The target is NrdH, a bacterial glutaredoxin-like protein: MTAINIKSARVVIYTTLRCPHCQHLKRWLKRNKVPFLDFNVGKPGKMQKQFFEIGGQTVPLIVIGSNKFVGFNPNQLKKVLQREGLL

The starting binder is a nanobody, numbered sequentially along its chain: QVKLQQSGGGLVQPGGSLRLSCAASESLSKALTVGWYRQAPGNQRELVATITRGGIIDYADSVKGRFTISRDNAKNTVYLQMNNLEPGDTAVYYCNLRRQLRSGQVRFYWGQGTQVTVSS

Computed backbone of the complex, before any changes:
Amino acid sequence: MTAINIKSARVVIYTTLRCPHCQHLKRWLKRNKVPFLDFNVGKPGKMQKQFFEIGGQTVPLIVIGSNKFVGFNPNQLKKVLQREGLL
Amino acid sequence: QVKLQQSGGGLVQPGGSLRLSCAASESLSKALTVGWYRQAPGNQRELVATITRGGIIDYADSVKGRFTISRDNAKNTVYLQMNNLEPGDTAVYYCNLRRQLRSGQVRFYWGQGTQVTVSS
């Protein structure tokens, strides 16, 4: 059993409001019972700064370990999560 | 890709005015949000003003009543009129545009930055 958010730091997503692909990603992760930390980068602040410092330009951005994935591709995401033991 | 070209900065005395311009290479009507941010040395980039596709305008408290954001869709240009400038307004100003891509992703585009200096 996974404790919430701090233990789910293995999957971090960067999102904004009014982002359909971000909404699809979050719904998919929830449906598949994958814990994640959602950093809203819609307004200036620590999370937006961090997003740009790691090279972010487009949301959603998914970070799993040292790997970054732009956008939501369910097939790719499933394979990565299975490899990491998170599915 | 949307390119943003800024102009209009410079050096001004306290109490003065400047108008910043940001010309987009594509129609502003496709943007979810356009706006202006600023960054003083050693500080985080902060929101100054935004205008949504639906016309909702938001200002940072520190600039309300002094700054006005507007856009001209025919010229694909967003403006920031800055009146009654103070030394605390000294910063590099960046225009920003958010656009929904066909995939449903949202991409941020930034102008090159324009220095505004208000010397006391």
């Amino acid at each position: 059993m996974t404790a919430i958010n701090i233990k789910s730091a293995r999957v971090v997503i960067y999102t904004t409001l009014r982002c359909p692909h971000c909404q699809h990603l979050k719904r998919w992760l929830k449906r598949n019972k994958v814990p994640f930390l959602d950093f809203n980068v819609g307004k200036p602040g620590k999370m937006q700064k961090q997003f740009f410092e790691i090279g972010g330009q487009t949301v959603p951005l998914i970070v799993i370990g040292s790997n970054k994935f732009v956008g939501f591709n369910p097939n790719q995401l499933k394979k990565v999560l299975q490899r990491e033991g998170l599915l | 890709q949307v390119k943003l070209q800024q102009s209009g900065g410079g050096l001004v005395q306290p109490g003065g005015s400047l108008r910043l311009s940001c010309a987009a290479s594509e129609s502003l009507s496709k943007a979810l949000t356009v706006g202006w941010y600023r960054q003083a040395p050693g500080n985080q980039r902060e929101l100054v003003a935004t205008i949504t596709r639906g016309g909702i305008i938001d200002y940072a408290d520190s600039v309300k009543g002094r700054f006005t954001i507007s856009r001209d869709n025919a010229k694909n240009t967003v403006y920031l009129q800055m009146n009654n400038l103070e030394p605390g307004d000294t910063a590099v100003y960046y225009c920003n545009l958010r656009r929904q891509l066909r995939s449903g992703q949202v991409r941020f585009y930034w102008g090159q930055g324009t220095q505004v200096t208000v010397s006391s």

The site spans the target's Thr16 to His21, Asn40 to Pro44, a helix carrying Phe51 and Phe52, and a loop from Gln57 to Pro60. The binder's CDR3 makes most of the starting contacts, helped by framework residues Tyr37, Leu47 and Trp110. Nothing here has been made or tested, so every structure and outcome is a prediction. Each trial makes replacements in the baseline, the best binder so far.

What is the verdict on G104S+F108N? Detrimental, by prediction. In the baseline's CDR3, Gly104 makes a backbone hydrogen bond with the target's His21, while Phe108 rests against target Thr16, Phe51, Phe52 and Val59. The variant has no reliable pose to inspect. Small, polar asparagine seems a poor match for that greasy patch, but either replacement could be responsible.

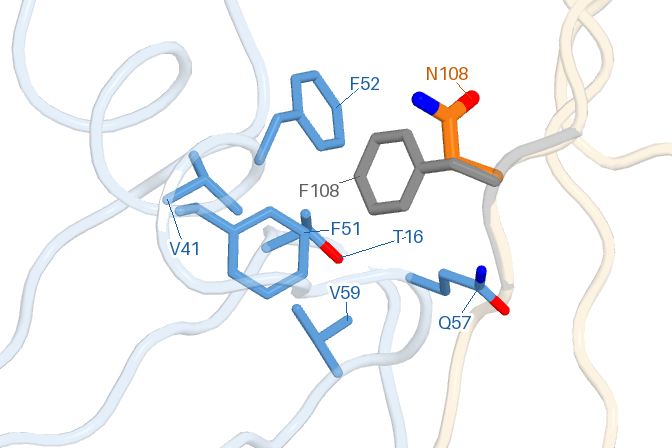
F108N, laid onto the baseline pose, with the old side chain gray, the new one orange and target residues including Phe51 and Phe52 blue. Throughout, dashed lines are the polar contacts of just the one model drawn; a bond that most other predictions lack is treated as absent in the text.

Is binding impaired by R98Y+F108R? Yes, it is predicted to be. Tyrosine replaces a CDR3 arginine that hydrogen-bonds to the target's Gly42 backbone, and a charge replaces the binder's Phe108 ring. The pose is again uncertain, so a clash between charge and hydrophobic surface is only a guess.

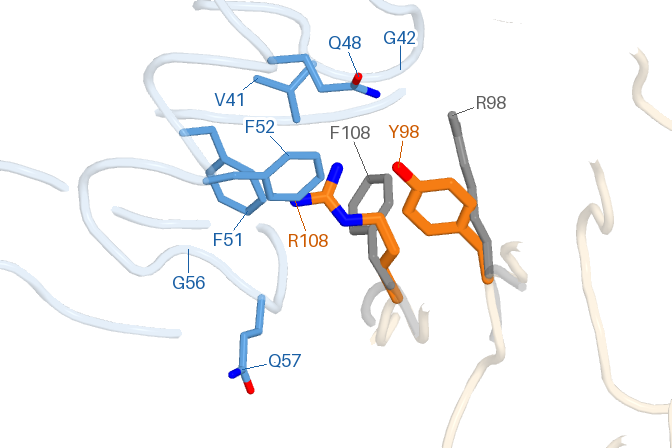
R98Y+F108R, laid onto the baseline pose, with target Gly42, Phe51 and Phe52.

Would S103G+R107D disrupt binding? Yes, the model expects so. In CDR3, Ser103 only grazes the target's His21, but Arg107 hydrogen-bonds to target Gln57 and lies against Thr58. Aspartate is shorter and oppositely charged, and glycine may loosen the loop, though no dependable pose emerges to check either idea.

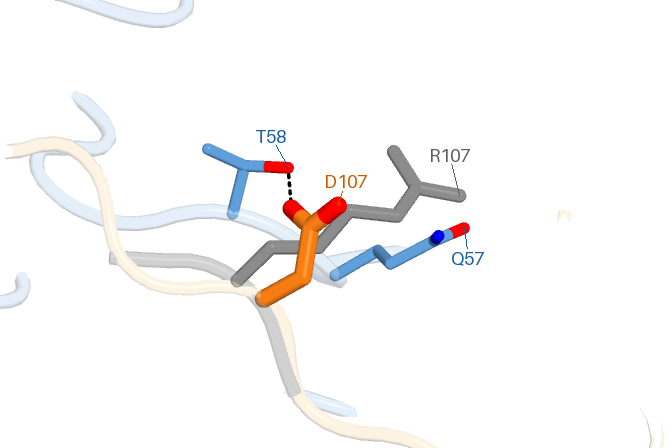
R107D with target Gln57 and Thr58.

What verdict does R98L get? Very favourable: predicted binding rises sharply. Leucine gives up arginine's hydrogen bond and just brushes the target's Thr16 and Gly42. Elsewhere, the binder's Tyr37 gains a hydrogen bond to target Gln48 and contact with Phe52. Binder Phe108 leaves target Val59, and binder Arg53 comes near the like-charged target Arg18. Removing a long, charged side chain may let the surfaces settle together better. R98L joins the baseline.

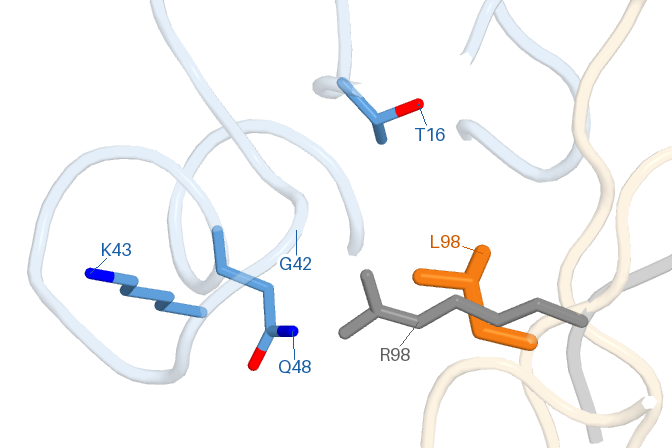
R98L with target Thr16, Gly42, Lys43 and Gln48.

Does binding get better or worse with G104S alone? Worse, most likely. Serine keeps the backbone bond with the target's His21 and adds contact with that residue and Pro20, so lost contacts are not the explanation. The loop may need a backbone shape that glycine adopts more easily.

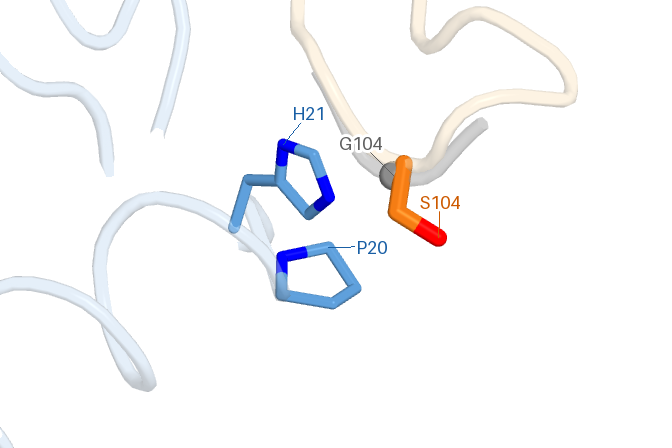
G104S with target Pro20 and His21.

Is Q100F an upgrade? No, a large predicted downgrade. CDR3's Gln100 lightly touches the target's Arg18 and Pro20, whereas phenylalanine sits firmly against Pro20. Aromatic rings often pair well with proline, so the contacts leave this result unexplained.

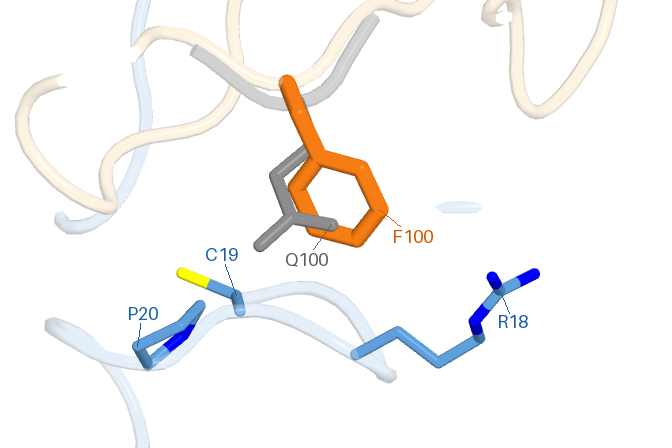
Q100F with target Arg18, Cys19 and Pro20.

And the verdict on L98I? Detrimental, in the model. Isoleucine still skims the target's Gly42 but loses Thr16, and the binder's Arg107 stops packing against target Gln57 and Thr58. The two side chains are isomers, so branching next to the backbone may be what fits less well.

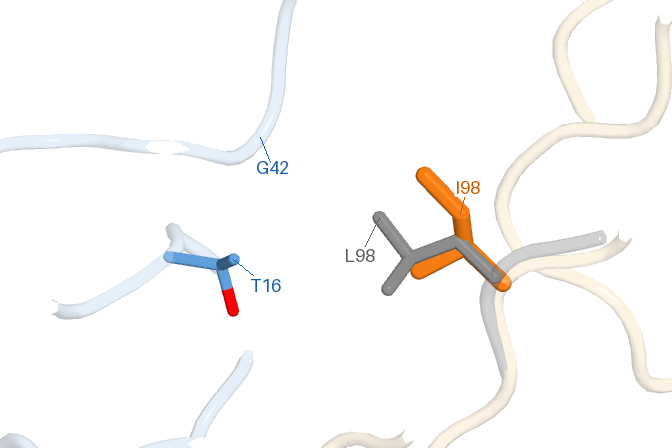
L98I with target Thr16 and Gly42.

Does L32V+S103D impair binding? Yes, heavily, by prediction. In CDR1, valine grazes the target's Arg18 just as leucine does. Aspartate keeps the backbone hydrogen bond that binder Ser103 now makes to target His21, and adds packing there. These small differences explain little, and neither replacement can be singled out.

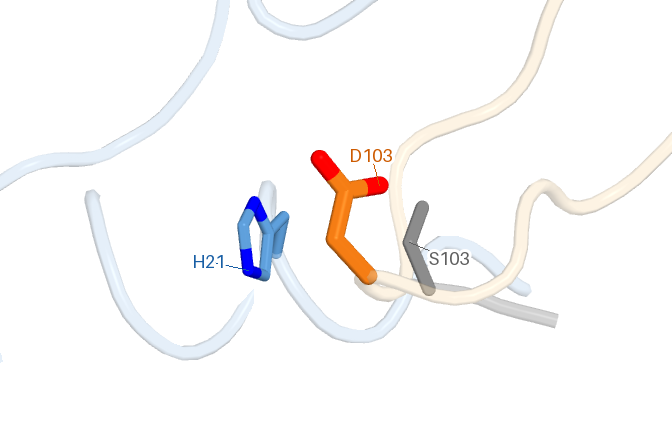
S103D with target His21.

Would N96D+L98F disrupt binding? Yes, computed binding falls. Phenylalanine presses more fully on the target's Thr16 and Gly42, and binder Val106 and Phe108 pick up contacts too. Aspartate, however, loses the faint touch that CDR3's Asn96 has with target Phe52. The cost could lie in a charge near that ring or in extra bulk at binder position 98.

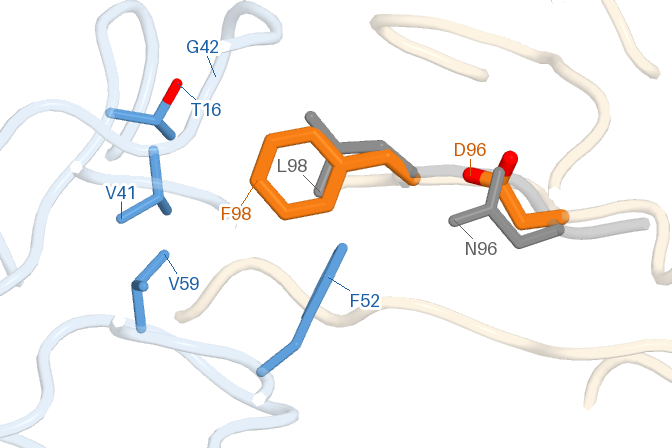
N96D+L98F with target Thr16, Gly42 and Phe52.

What verdict would you give G104D+F108L? Very unfavourable: predicted binding drops steeply, and the pose shifts. Aspartate's backbone pairs with the target's Val59 instead of His21. Binder Phe108 reaches target Val41, Gln48, Phe51 and Phe52 and bonds with the Gln57 backbone, while leucine keeps only Phe52. Binder Leu98 and Gln100 gain contacts, but Tyr37, Leu47 and Ser103 lose some. Either replacement could have unseated the loop.

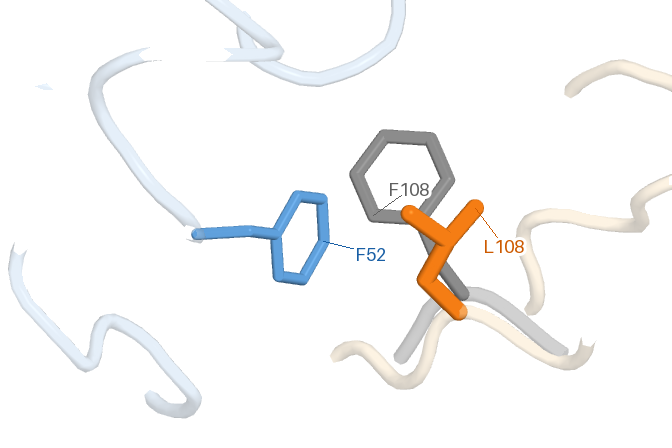
F108L with target Phe52, the old binder laid onto the new pose.

Is binding better or worse with V106A? Better, most likely. CDR3's Val106 packs against the target's Cys19 and Val59, and alanine drops both contacts while keeping the backbone bond with Val59. A smaller side chain may let the two backbones pair with less crowding. V106A is carried forward.

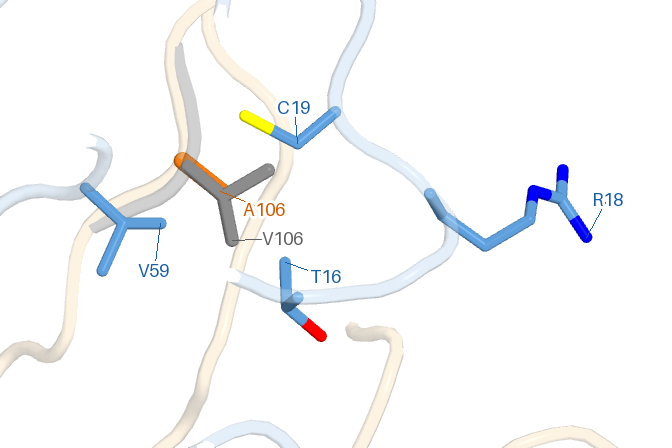
V106A with target Thr16, Arg18, Cys19 and Val59.

Is A106P+R107K an upgrade? No, a modelled downgrade. Proline restores contact with the target's Cys19 and Val59. Lysine touches target Thr58 but lacks arginine's hydrogen bonds to it and to Gln57. Binder Gly104 also loses its bond with target His21, although binder Gln100 gains one to the Arg18 backbone. A stiffer loop and the lost bonds are both plausible causes.

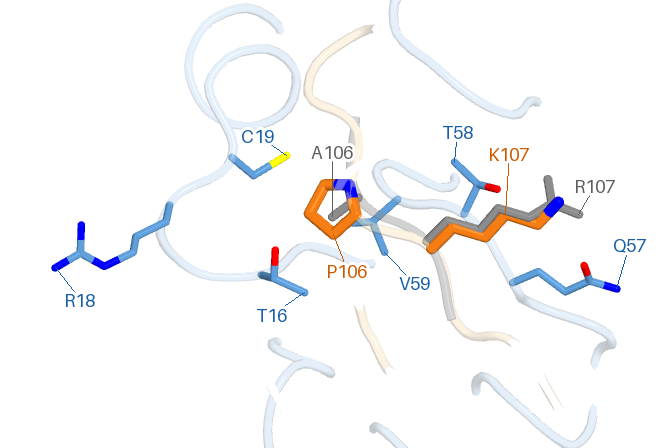
A106P+R107K with target Cys19, Gln57, Thr58 and Val59.

The verdict on G104W? Strongly detrimental, by prediction. Tryptophan keeps glycine's backbone bond and spreads over the target's Pro20, His21 and His24, while binder Gln100 again bonds to the target's Arg18 backbone. As with serine, added contact does not pay, which suggests this position is best left without a side chain.

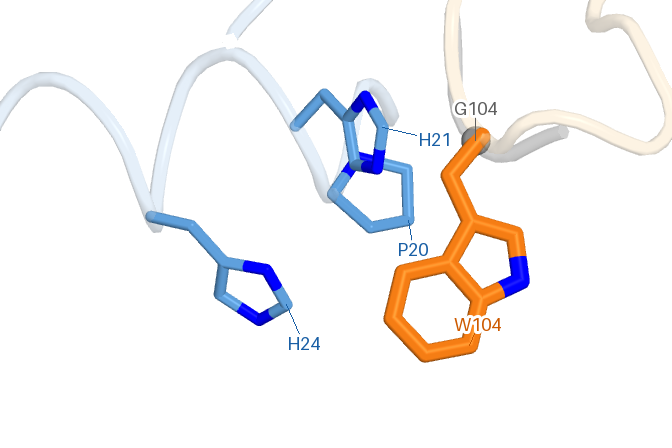
G104W with target Pro20, His21 and His24.

Is binding impaired by T50I+R53E? Not at all; it is predicted to improve. In CDR2, isoleucine rests on the target's Pro44 as threonine does, but with a greasier surface. Glutamate removes the positive charge beside target Arg18, hydrogen-bonds to Thr16 and the backbones of Leu17 and Arg18, and packs against Leu17. The binder's Thr33 also meets target Gly42. Relief of repulsion is an appealing explanation, but the credit cannot be divided. Both replacements enter the baseline.

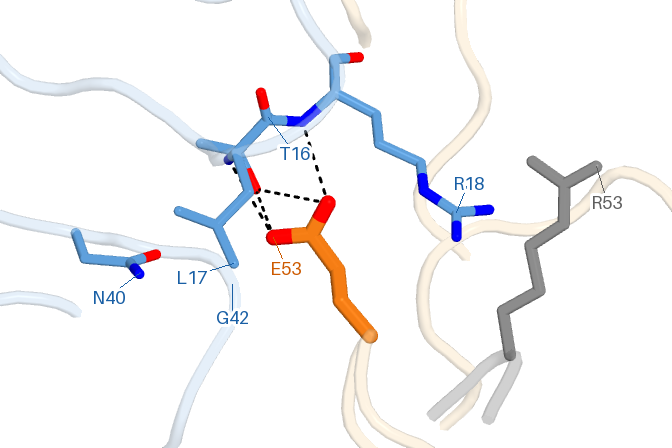
R53E with target Thr16, Leu17 and Arg18, the old binder laid onto the new pose.

Would E53N+F108T disrupt binding? Yes, severely, in the model. Asparagine trades glutamate's network for hydrogen bonding to the target's Arg18 alone. Threonine still bonds with target Gln57 but abandons Val41, Phe51 and Phe52. Binder Gln100 and Arg107 lose packing as well. Uncovering the hydrophobic patch probably hurts, though it is not the only change.

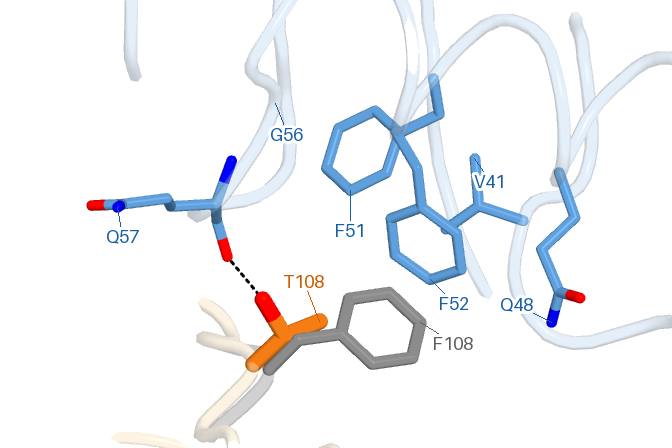
F108T with target Val41, Phe51, Phe52 and Gln57.

What verdict does Q100L+A106I earn? Very unfavourable, with predicted binding far lower. Leucine touches the target's Pro20 as glutamine does, and isoleucine regains Cys19 and Val59. Meanwhile, the binder's Leu32, Thr33 and Asp58 lose contact with target Arg18, Gly42 and Pro44, respectively. Bulk at binder position 106 may prop the interface open, although losing Gln100 was costly before, too.

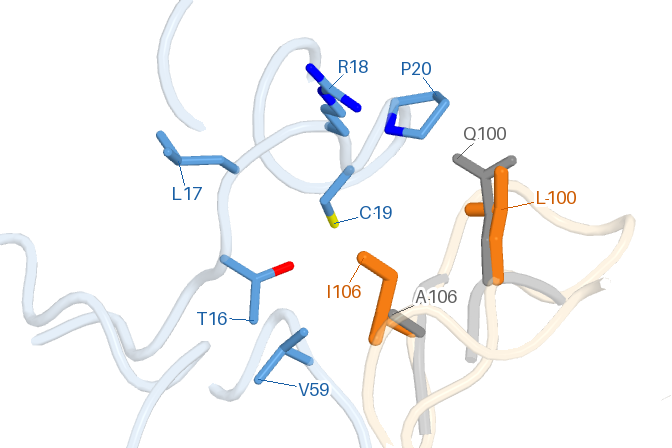
Q100L+A106I with target Cys19, Pro20 and Val59.

Does binding get better or worse with E53Q? Most likely neither. Of glutamate's contacts, glutamine keeps only the hydrogen bond to the target's Leu17 backbone. The negative charge and full network therefore look dispensable, and avoiding a positive charge here may matter more. The baseline keeps glutamate.

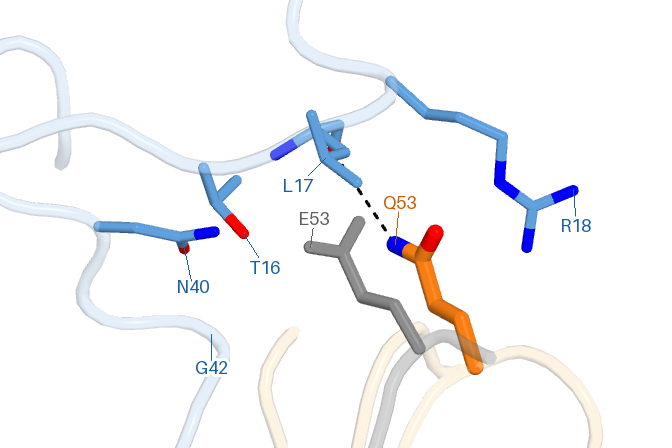
E53Q with target Thr16, Leu17 and Arg18.

Is E53Y+A106Y an upgrade? No, it is computed to be a major downgrade. Tyr53 swaps glutamate's network for packing and hydrogen bonding with the target's Arg18. Tyr106 reaches target Thr16, Arg18, Cys19 and Val59, but binder Gln100, Gly104 and Gln105 lose contacts with target Pro20 and His21. The ring at 106 may displace its neighbours, though Tyr53 could share the blame.

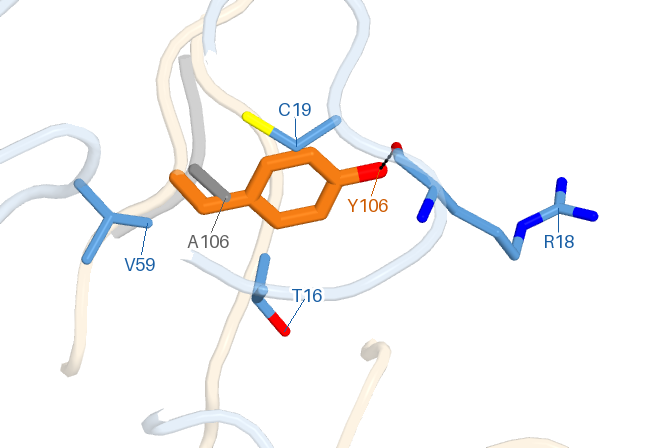
A106Y with target Thr16, Arg18, Cys19 and Val59.

The best design carries T50I+R53E+R98L+V106A. It has a confidently modelled interface and is predicted to bind far better than the starting nanobody: QVKLQQSGGGLVQPGGSLRLSCAASESLSKALTVGWYRQAPGNQRELVAIITEGGIIDYADSVKGRFTISRDNAKNTVYLQMNNLEPGDTAVYYCNLLRQLRSGQARFYWGQGTQVTVSS

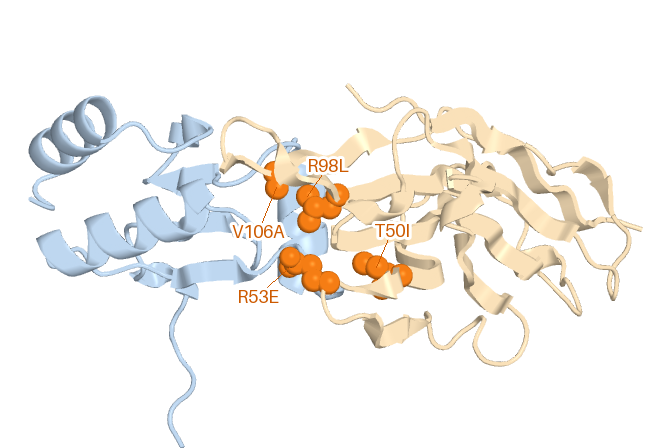
The final complex, with the target pale blue, the binder pale orange and the changed side chains as orange spheres.

For this target, the predictions favor a CDR3 whose backbone pairs with the target's His21, Val59 and Gln57, through binder positions 104, 106 and 108. They prefer glycine at 104, alanine at 106, leucine at 98 and glutamine at 100. Binder Phe108, alongside Tyr37 and Trp110, covers the hydrophobic patch around target Phe52, while binder Arg107 bonds with target Gln57 and Thr58. Both Phe108 and Arg107 look worth keeping, although they were only replaced in pairs.

In CDR2, the predictions favor isoleucine at 50, against target Pro44, together with glutamate or glutamine at 53, near target Arg18. They argue against arginine at 98, probably against a positive charge at 53, and against adding bulk at binder positions 100, 104 and 106, even when it brings more contact.